# Tuning a nanobody against a ribosomal subunit interface protein

Our starting design is a 119-residue nanobody that sets all three binding loops against the ribosomal subunit interface protein from Flavobacteriaceae, mostly on its strands.

Target: MRADVFFKQENDPTEKGQICEMELSLPGPKIFAASNEKNYEMAVKETISDLEKQLKKRKAKFTNQNISS

Starting binder: EVQLVESGGGLVKPGGSLRLSCAASGFTFDYAVMAWFRQAPGKEREFVSKIYSRGSTYYADSVKGRFTISRDNAKNSLYLQMNSLRAEDTAVYYCARDRFHRPPGDGIWGQGTLVTVSS

Backbone model:
Amino acid sequence: MRADVFFKQENDPTEKGQICEMELSLPGPKIFAASNEKNYEMAVKETISDLEKQLKKRKAKFTNQNISS
Amino acid sequence: EVQLVESGGGLVKPGGSLRLSCAASGFTFDYAVMAWFRQAPGKEREFVSKIYSRGSTYYADSVKGRFTISRDNAKNSLYLQMNSLRAEDTAVYYCARDRFHRPPGDGIWGQGTLVTVSS
């Protein structure tokens, strides 16, 4: 499993503009998430949270299909 | 396979309004950054607006205050409300996924929907 992480700053007149994009390479389709927040720490935390939600959904789907005896 | 189907274009007079829709499939829409681009005759495709999964938005200067991007994750749909339309807004409009570390649209474009603003 590999995570590619990217950062960008937008010129944003609001409090936001600190952007994080992440892409996970794993068996099956890649997983993507992005966050636009007021600081990079927050952007990273939210992006990781979104990736974890997608991983949980994929695991739950797999577990339900392959319930072992 | 990623599919993007734009609709809602048409002929409208200056000062008028249109609402564009984009039906998306083949990827996890809820977590995607979605964008609208447009291409006028004889010009390069240009950025119009984008929206992050949590709803923060950016607009090209030429459309700020007149256009509003929105999304409905339950319907895998992206929208563009266009108000106070001008002749300069005449273009084919495309929706796309946006990833700032990749080329615009990531090379995947639908057929687009034509907006014509004329007297």

Numbering runs sequentially along each chain, rather than by an antibody scheme. In CDR1, Y31 rests on a target helix and V33 on target F32. In CDR2, Y52 lies across the strands and K50 pairs with target E10. In CDR3, F100 sits between target F6 and I19, while R99 and R102 pair with target E23.

All structures and binding outcomes here are computer predictions, not measurements. Each mutant is built on the best design so far and compared with it, and its changes are dropped unless noted.

## Mutant 1

Binder T28 grazes target Q54, while R54 hydrogen-bonds to target S35 and forms salt bridges with E46 and D50. Should T to Y at position 28 and R to Q at position 54 go into affinity maturation?

Prediction: No, they seem to undermine binding. Y28 stays peripheral, and the glutamine hydrogen-bonds to target D50 and the A34 backbone. These contacts don't reveal which change hurts.

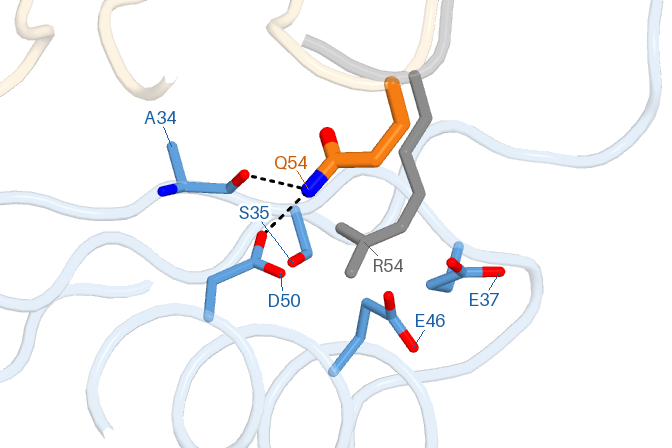
R (gray) to Q (orange) at position 54, with target residues including S35, E46 and D50 in blue. The close-ups each come from a single predicted structure, whose polar contacts are dashed; only those that persist from model to model count as bonds in the text.

## Mutant 2

Binder Y31 rests on target D50 and Q54, and Y52 on target I19, A34 and N36. Would a mutant with Y to V at position 31 and Y to G at position 52 bind less well?

Prediction: Yes, far less well. No reliable pose emerges, probably because two broad packing surfaces are gone.

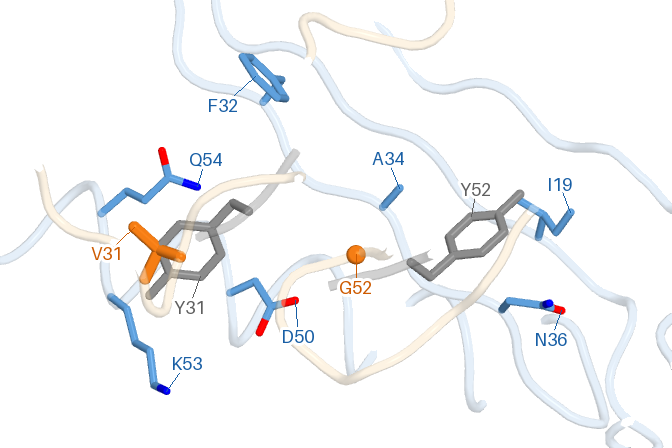
Y to V at position 31 and Y to G at position 52, with target I19, A34 and D50.

## Mutant 3

Binder Y31 and R54 both contact target D50. Might Y to L at position 31 and R to K at position 54 make a weaker binder?

Prediction: Yes, much weaker, with no dependable placement. Lysine keeps the charge, so the missing ring is a plausible but unproven cause.

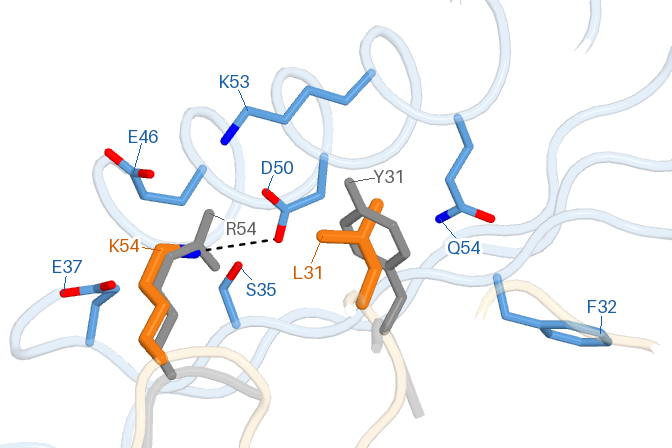
Y to L at position 31 and R to K at position 54, with target E46, D50 and Q54.

## Mutant 4

Binder R54 pairs with target E46 and D50, while F100 contacts target F6, F7, K8, I19 and E21. Do R to A at position 54 and F to I at position 100 cost any binding?

Prediction: No, they gain binding, and both carry forward. A54 makes no lasting contact, while I100 keeps most of the packing and a backbone hydrogen bond to target E21. Binder Y52 gains a hydrogen bond to target E10, and H101 loses one to target E21. Isoleucine may fit the strands better, and the salt bridges appear dispensable.

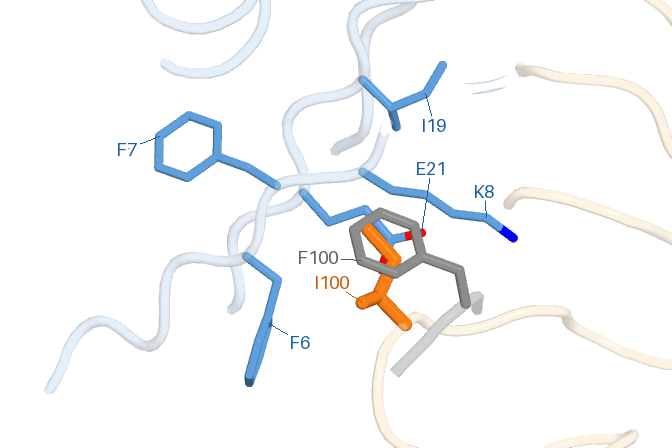
F to I at position 100, with target F6, K8 and E21.

## Mutant 5

Binder Y58 touches target E10 and hydrogen-bonds to D12 and N36, while H101 leans on target F6. Will the target be bound less tightly after Y to N at position 58 and H to W at position 101?

Prediction: Yes, less tightly. N58 bonds only to target E10, and W101 still meets target F6. Reduced packing at 58 or extra bulk at 101 could be responsible.

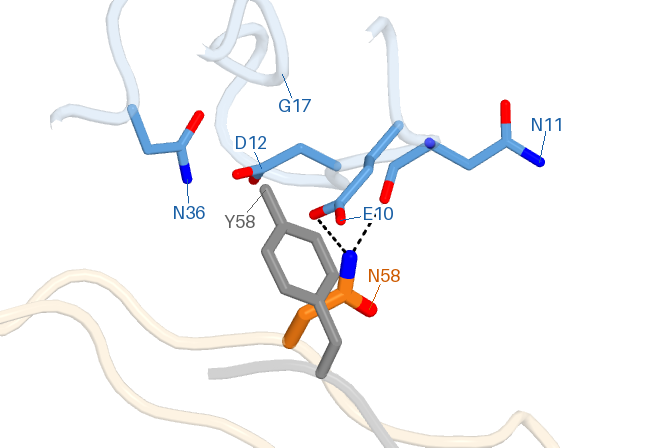
Y to N at position 58, with target E10, D12 and N36.

## Mutant 6

Binder A32 brushes target F32, and Y58 lies against target E10 and D12. Should we adopt A to L at position 32 and Y to R at position 58?

Prediction: No, they seem to undermine binding badly. L32 presses on target F32, while R58 pairs with target E10 and bonds to the N11 backbone. These favorable-looking contacts don't explain the drop.

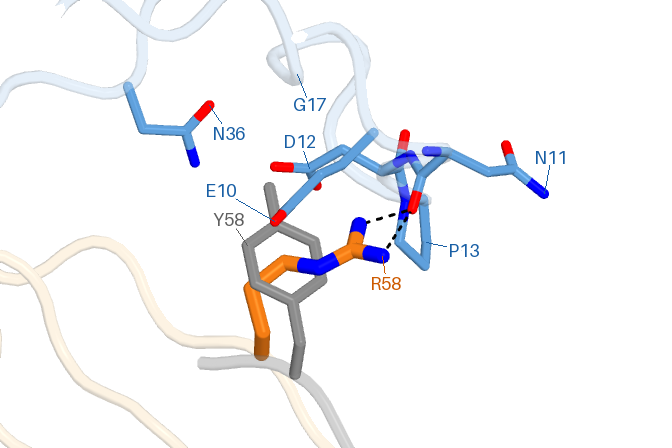
Y to R at position 58, with target E10, N11 and D12.

## Mutant 7

Binder Y31 sits on the target helix and V33 on target F32. Would a mutant with Y to S at position 31 and V to Y at position 33 bind less well?

Prediction: Yes, far less well, and its placement is uncertain. Serine may cover too little of the helix, or tyrosine may crowd the strands.

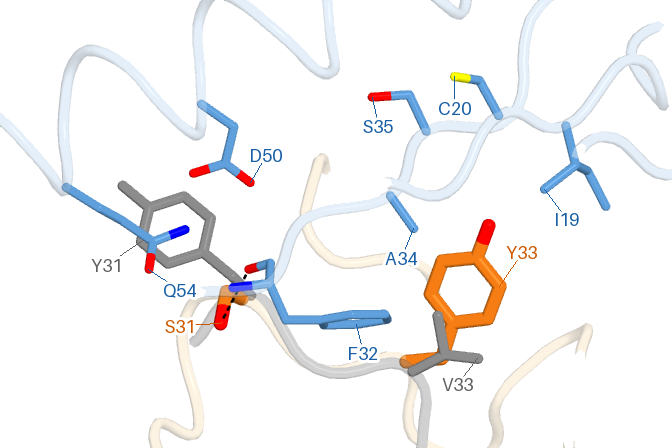
Y to S at position 31 and V to Y at position 33, with target F32, D50 and Q54.

## Mutant 8

Binder Y58 hydrogen-bonds to target D12 and N36, while R99 pairs with target E23 and touches F32. Might Y to I at position 58 and R to F at position 99 make a weaker binder?

Prediction: Stronger, in fact, and both carry forward. Those polar bonds disappear, leaving I58 against target E10 and F99 against target F32. Binder Y52 trades its bond to target E10 for packing on S35 and N36, and I100 reaches target I19. Nonpolar packing may be worth more here than polar bonds that compete with water, though neither change is tested alone.

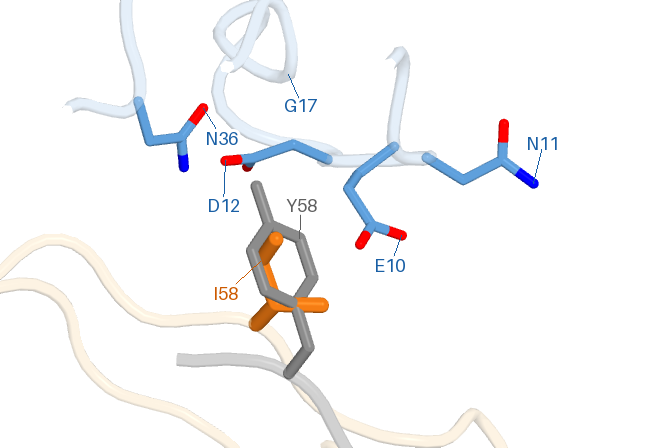
Y to I at position 58, with target E10, D12 and N36.

## Mutant 9

Binder T57 skims target D12, and H101 contacts target F6. Do T to Y at position 57 and H to W at position 101 cost any binding?

Prediction: Yes, some is lost. Y57 hardly reaches the target, and W101 adds no new partner. Both mutants with this tryptophan fall behind, suggesting its bulk is unhelpful.

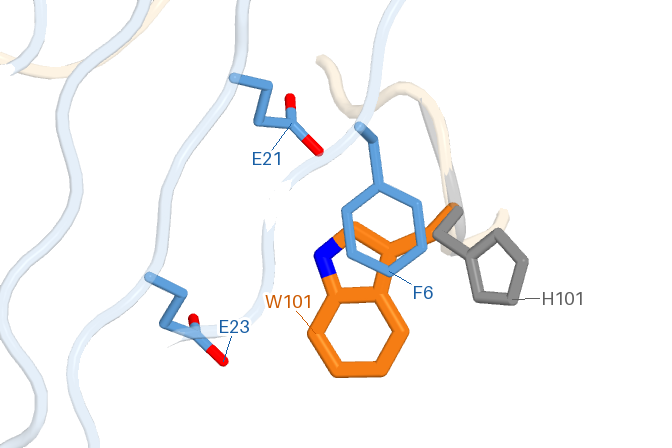
H to W at position 101, with target F6, E21 and E23.

## Mutant 10

Binder Y31 covers target D50 and Q54, while Y52 spans target I19 and A34 through N36. Will the target be bound less tightly after Y to K at position 31 and Y to E at position 52?

Prediction: Yes, far less tightly, with no convincing pose. Flexible, charged side chains are probably poor substitutes for flat rings.

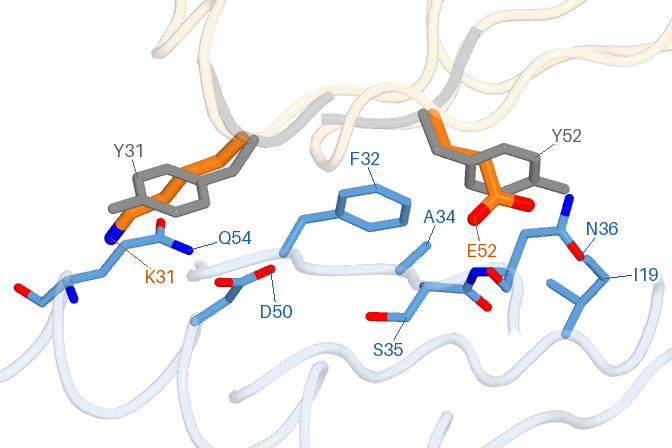
Y to K at position 31 and Y to E at position 52, laid onto the earlier design's pose beside target I19, A34 and D50.

## Mutant 11

Binder I100 nestles among target F6, F7, K8, I19 and E21, and H101 also touches target F6. Might I to W at position 100 and H to I at position 101 weaken the binder?

Prediction: Yes, greatly. The complex is poorly defined, perhaps because tryptophan overfills the space on the strands.

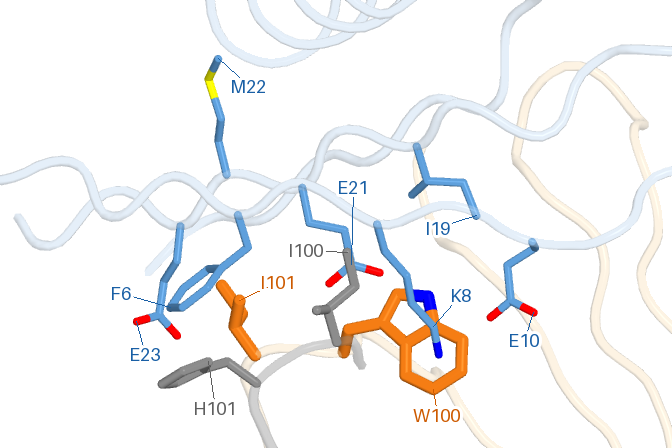
I to W at position 100 and H to I at position 101, with target F6, I19 and E21.

## Mutant 12

Binder A32 just reaches target F32, and Y52 covers target I19 and A34 through N36. Would a mutant with A to I at position 32 and Y to F at position 52 bind less well?

Prediction: Yes, far less well. F52 keeps the same partners, but I32 now meets target F32 and binder V33 loses that contact. Enlarging position 32 may disturb the loop, though the missing hydroxyl could also matter.

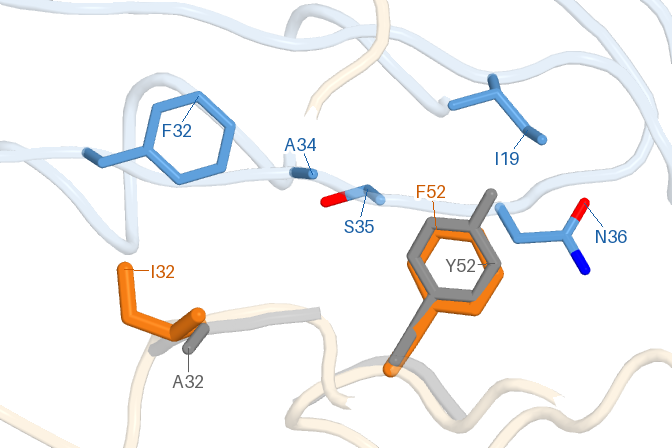
A to I at position 32 and Y to F at position 52, with target I19, F32 and N36.

## Mutant 13

Binder V33 touches target F32, and R102 forms a salt bridge with target E23. Might V to I at position 33 and R to Y at position 102 make a weaker binder?

Prediction: Yes, much weaker, with no trustworthy pose. Removing the remaining charged partner of target E23 is one possible cause, and crowding at 33 another.

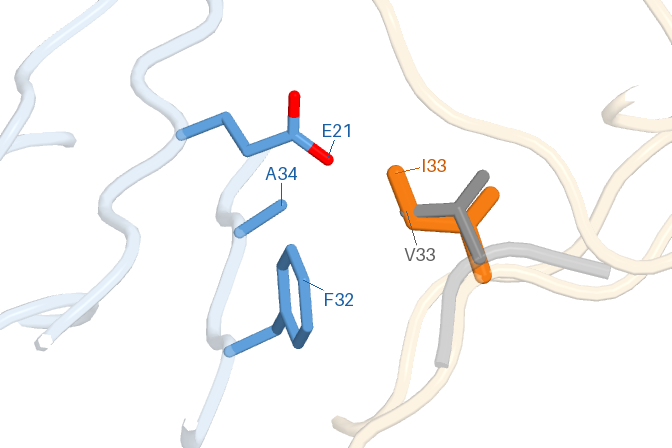
V to I at position 33, with target E21, F32 and A34.

## Mutant 14

Binder I58 touches target E10, and I100 sits among target F6, I19 and their neighbors. Do two reversions, I to Y at position 58 and I to F at position 100, cost any binding?

Prediction: Yes, binding falls. Y58 regains hydrogen bonds to target D12 and N36, and F100 keeps the same partners, but binder V33 loses target F32. At least one isoleucine seems to help, perhaps by letting neighboring residues settle.

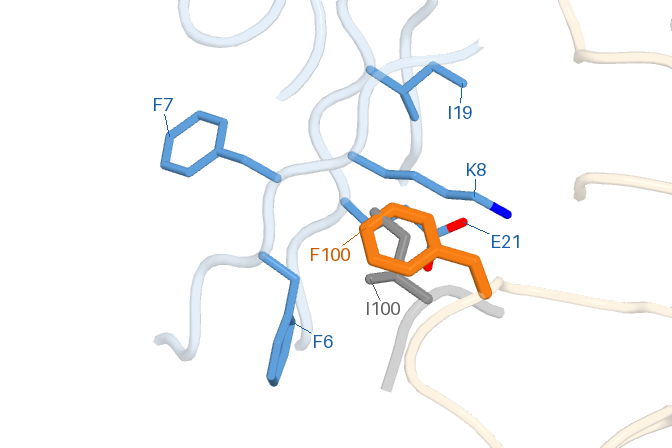
I to F at position 100, with target F6, I19 and E21.

## Mutant 15

Binder Y31 lies on the target's helix and Y52 on its strands. Will the target be bound less tightly after Y to L at position 31 and Y to G at position 52?

Prediction: Yes, far less tightly. The binder cannot be placed reliably, probably because leucine lacks a flat face and glycine leaves a gap.

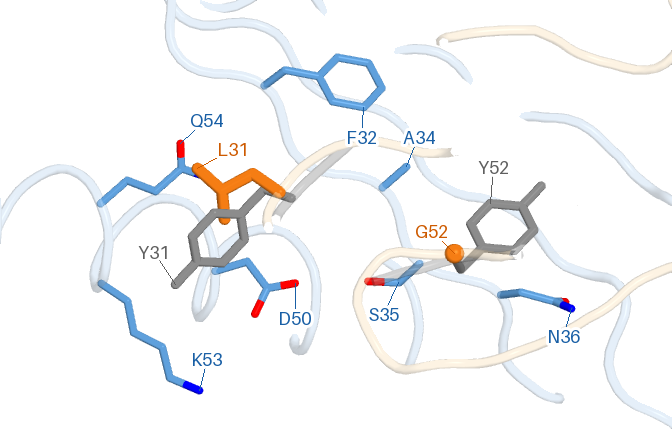
Y to L at position 31 and Y to G at position 52, laid onto the earlier design's pose beside target A34, N36 and D50.

## Mutant 16

Binder I100 contacts target F6, F7, K8, I19 and E21, while R102 pairs with target E23. Should I to L at position 100 and R to L at position 102 go into affinity maturation?

Prediction: No, they seem to undermine binding severely. L100 keeps its backbone bond but loses target F7 and I19, and L102 finds no stable partner. Both shape and lost charge may contribute.

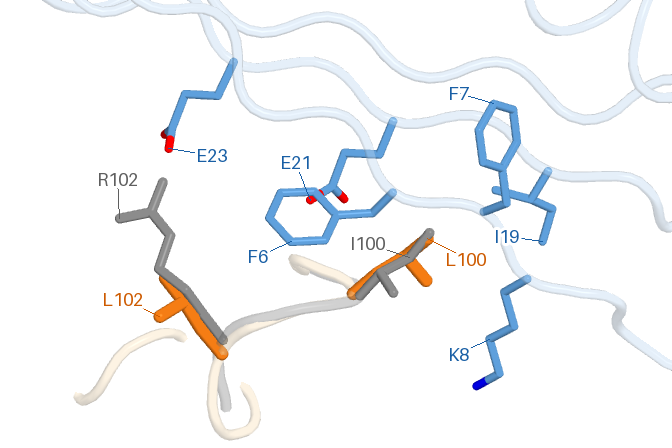
I to L at position 100 and R to L at position 102, with target F7, I19 and E23.

## Mutant 17

Binder A32 grazes target F32, while I100 covers the patch around target F6 and I19. Would a mutant with A to Y at position 32 and I to N at position 100 bind less well?

Prediction: Yes, far less well, and no clear pose forms. Tyrosine may crowd CDR1, and polar asparagine probably suits that greasy patch poorly.

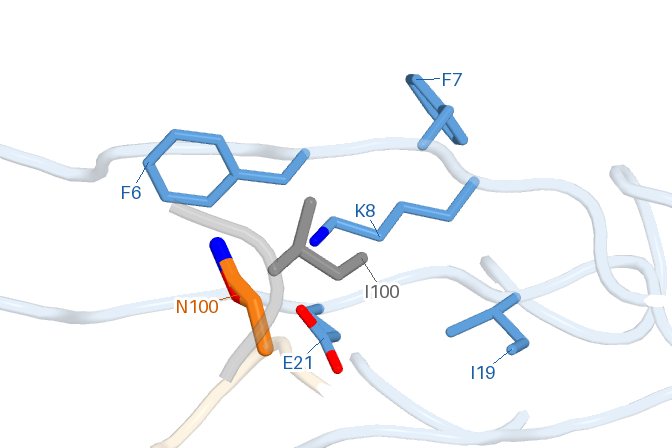
I to N at position 100, with target F6, I19 and E21.

## Mutant 18

Binder Y31 meets target D50 and Q54, and Y52 spans target I19 and A34 through N36. Might Y to R at position 31 and Y to W at position 52 weaken the binder?

Prediction: Yes, sharply, leaving its position unresolved. Arginine could in principle pair with target D50 and tryptophan is aromatic, so precise shape may matter more than either property.

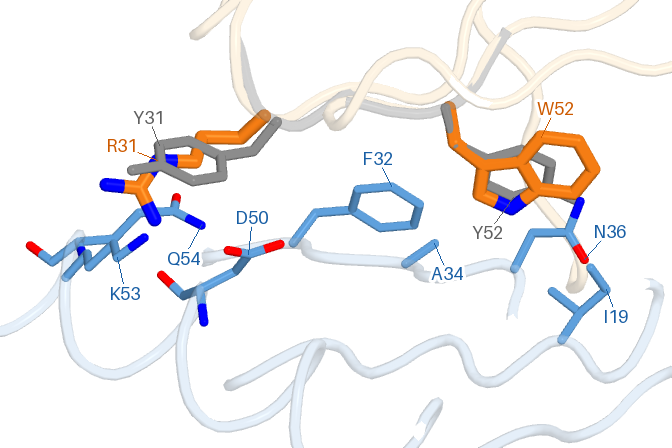
Y to R at position 31 and Y to W at position 52, laid onto the earlier design's pose beside target I19, D50 and Q54.

## What this target wants

The best design overall is mutant 8, which has a confidently modelled interface and is predicted to bind far better than the start. It carries R to A at position 54, Y to I at position 58, R to F at position 99 and F to I at position 100.

Final binder: EVQLVESGGGLVKPGGSLRLSCAASGFTFDYAVMAWFRQAPGKEREFVSKIYSAGSTIYADSVKGRFTISRDNAKNSLYLQMNSLRAEDTAVYYCARDFIHRPPGDGIWGQGTLVTVSS

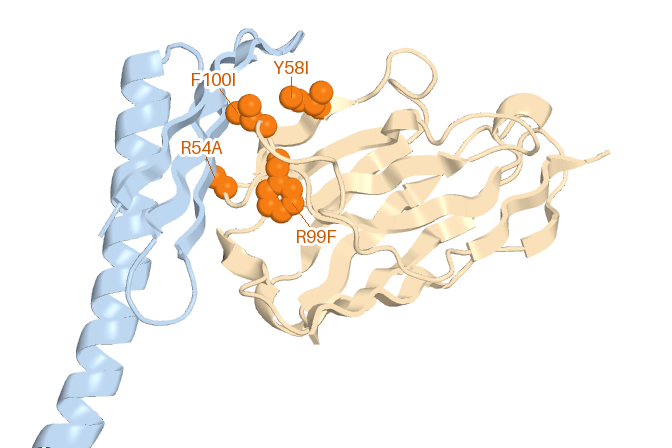
The final complex, with the target pale blue, the binder pale orange and the changed side chains as orange spheres.

Because the changes come in pairs, lessons about single positions are inferences. The predictions favor tyrosines at binder positions 31 and 52, covering the target's helix and strands, with small A32 and V33 beside target F32. In CDR2, they also favor A54 and I58, while the untested K50 and S56 hold target E10 and N36. In CDR3, they favor F99 against target F32, branched I100 between target F6 and I19, modestly sized H101, and positive R102 opposite target E23.

They disfavor replacing those tyrosines, enlarging positions 32, 33 or 101, placing a bulky or polar residue at 100, and removing the charge at 102. Overall, predicted binding seems to reward well-fitted packing more than additional polar bonds.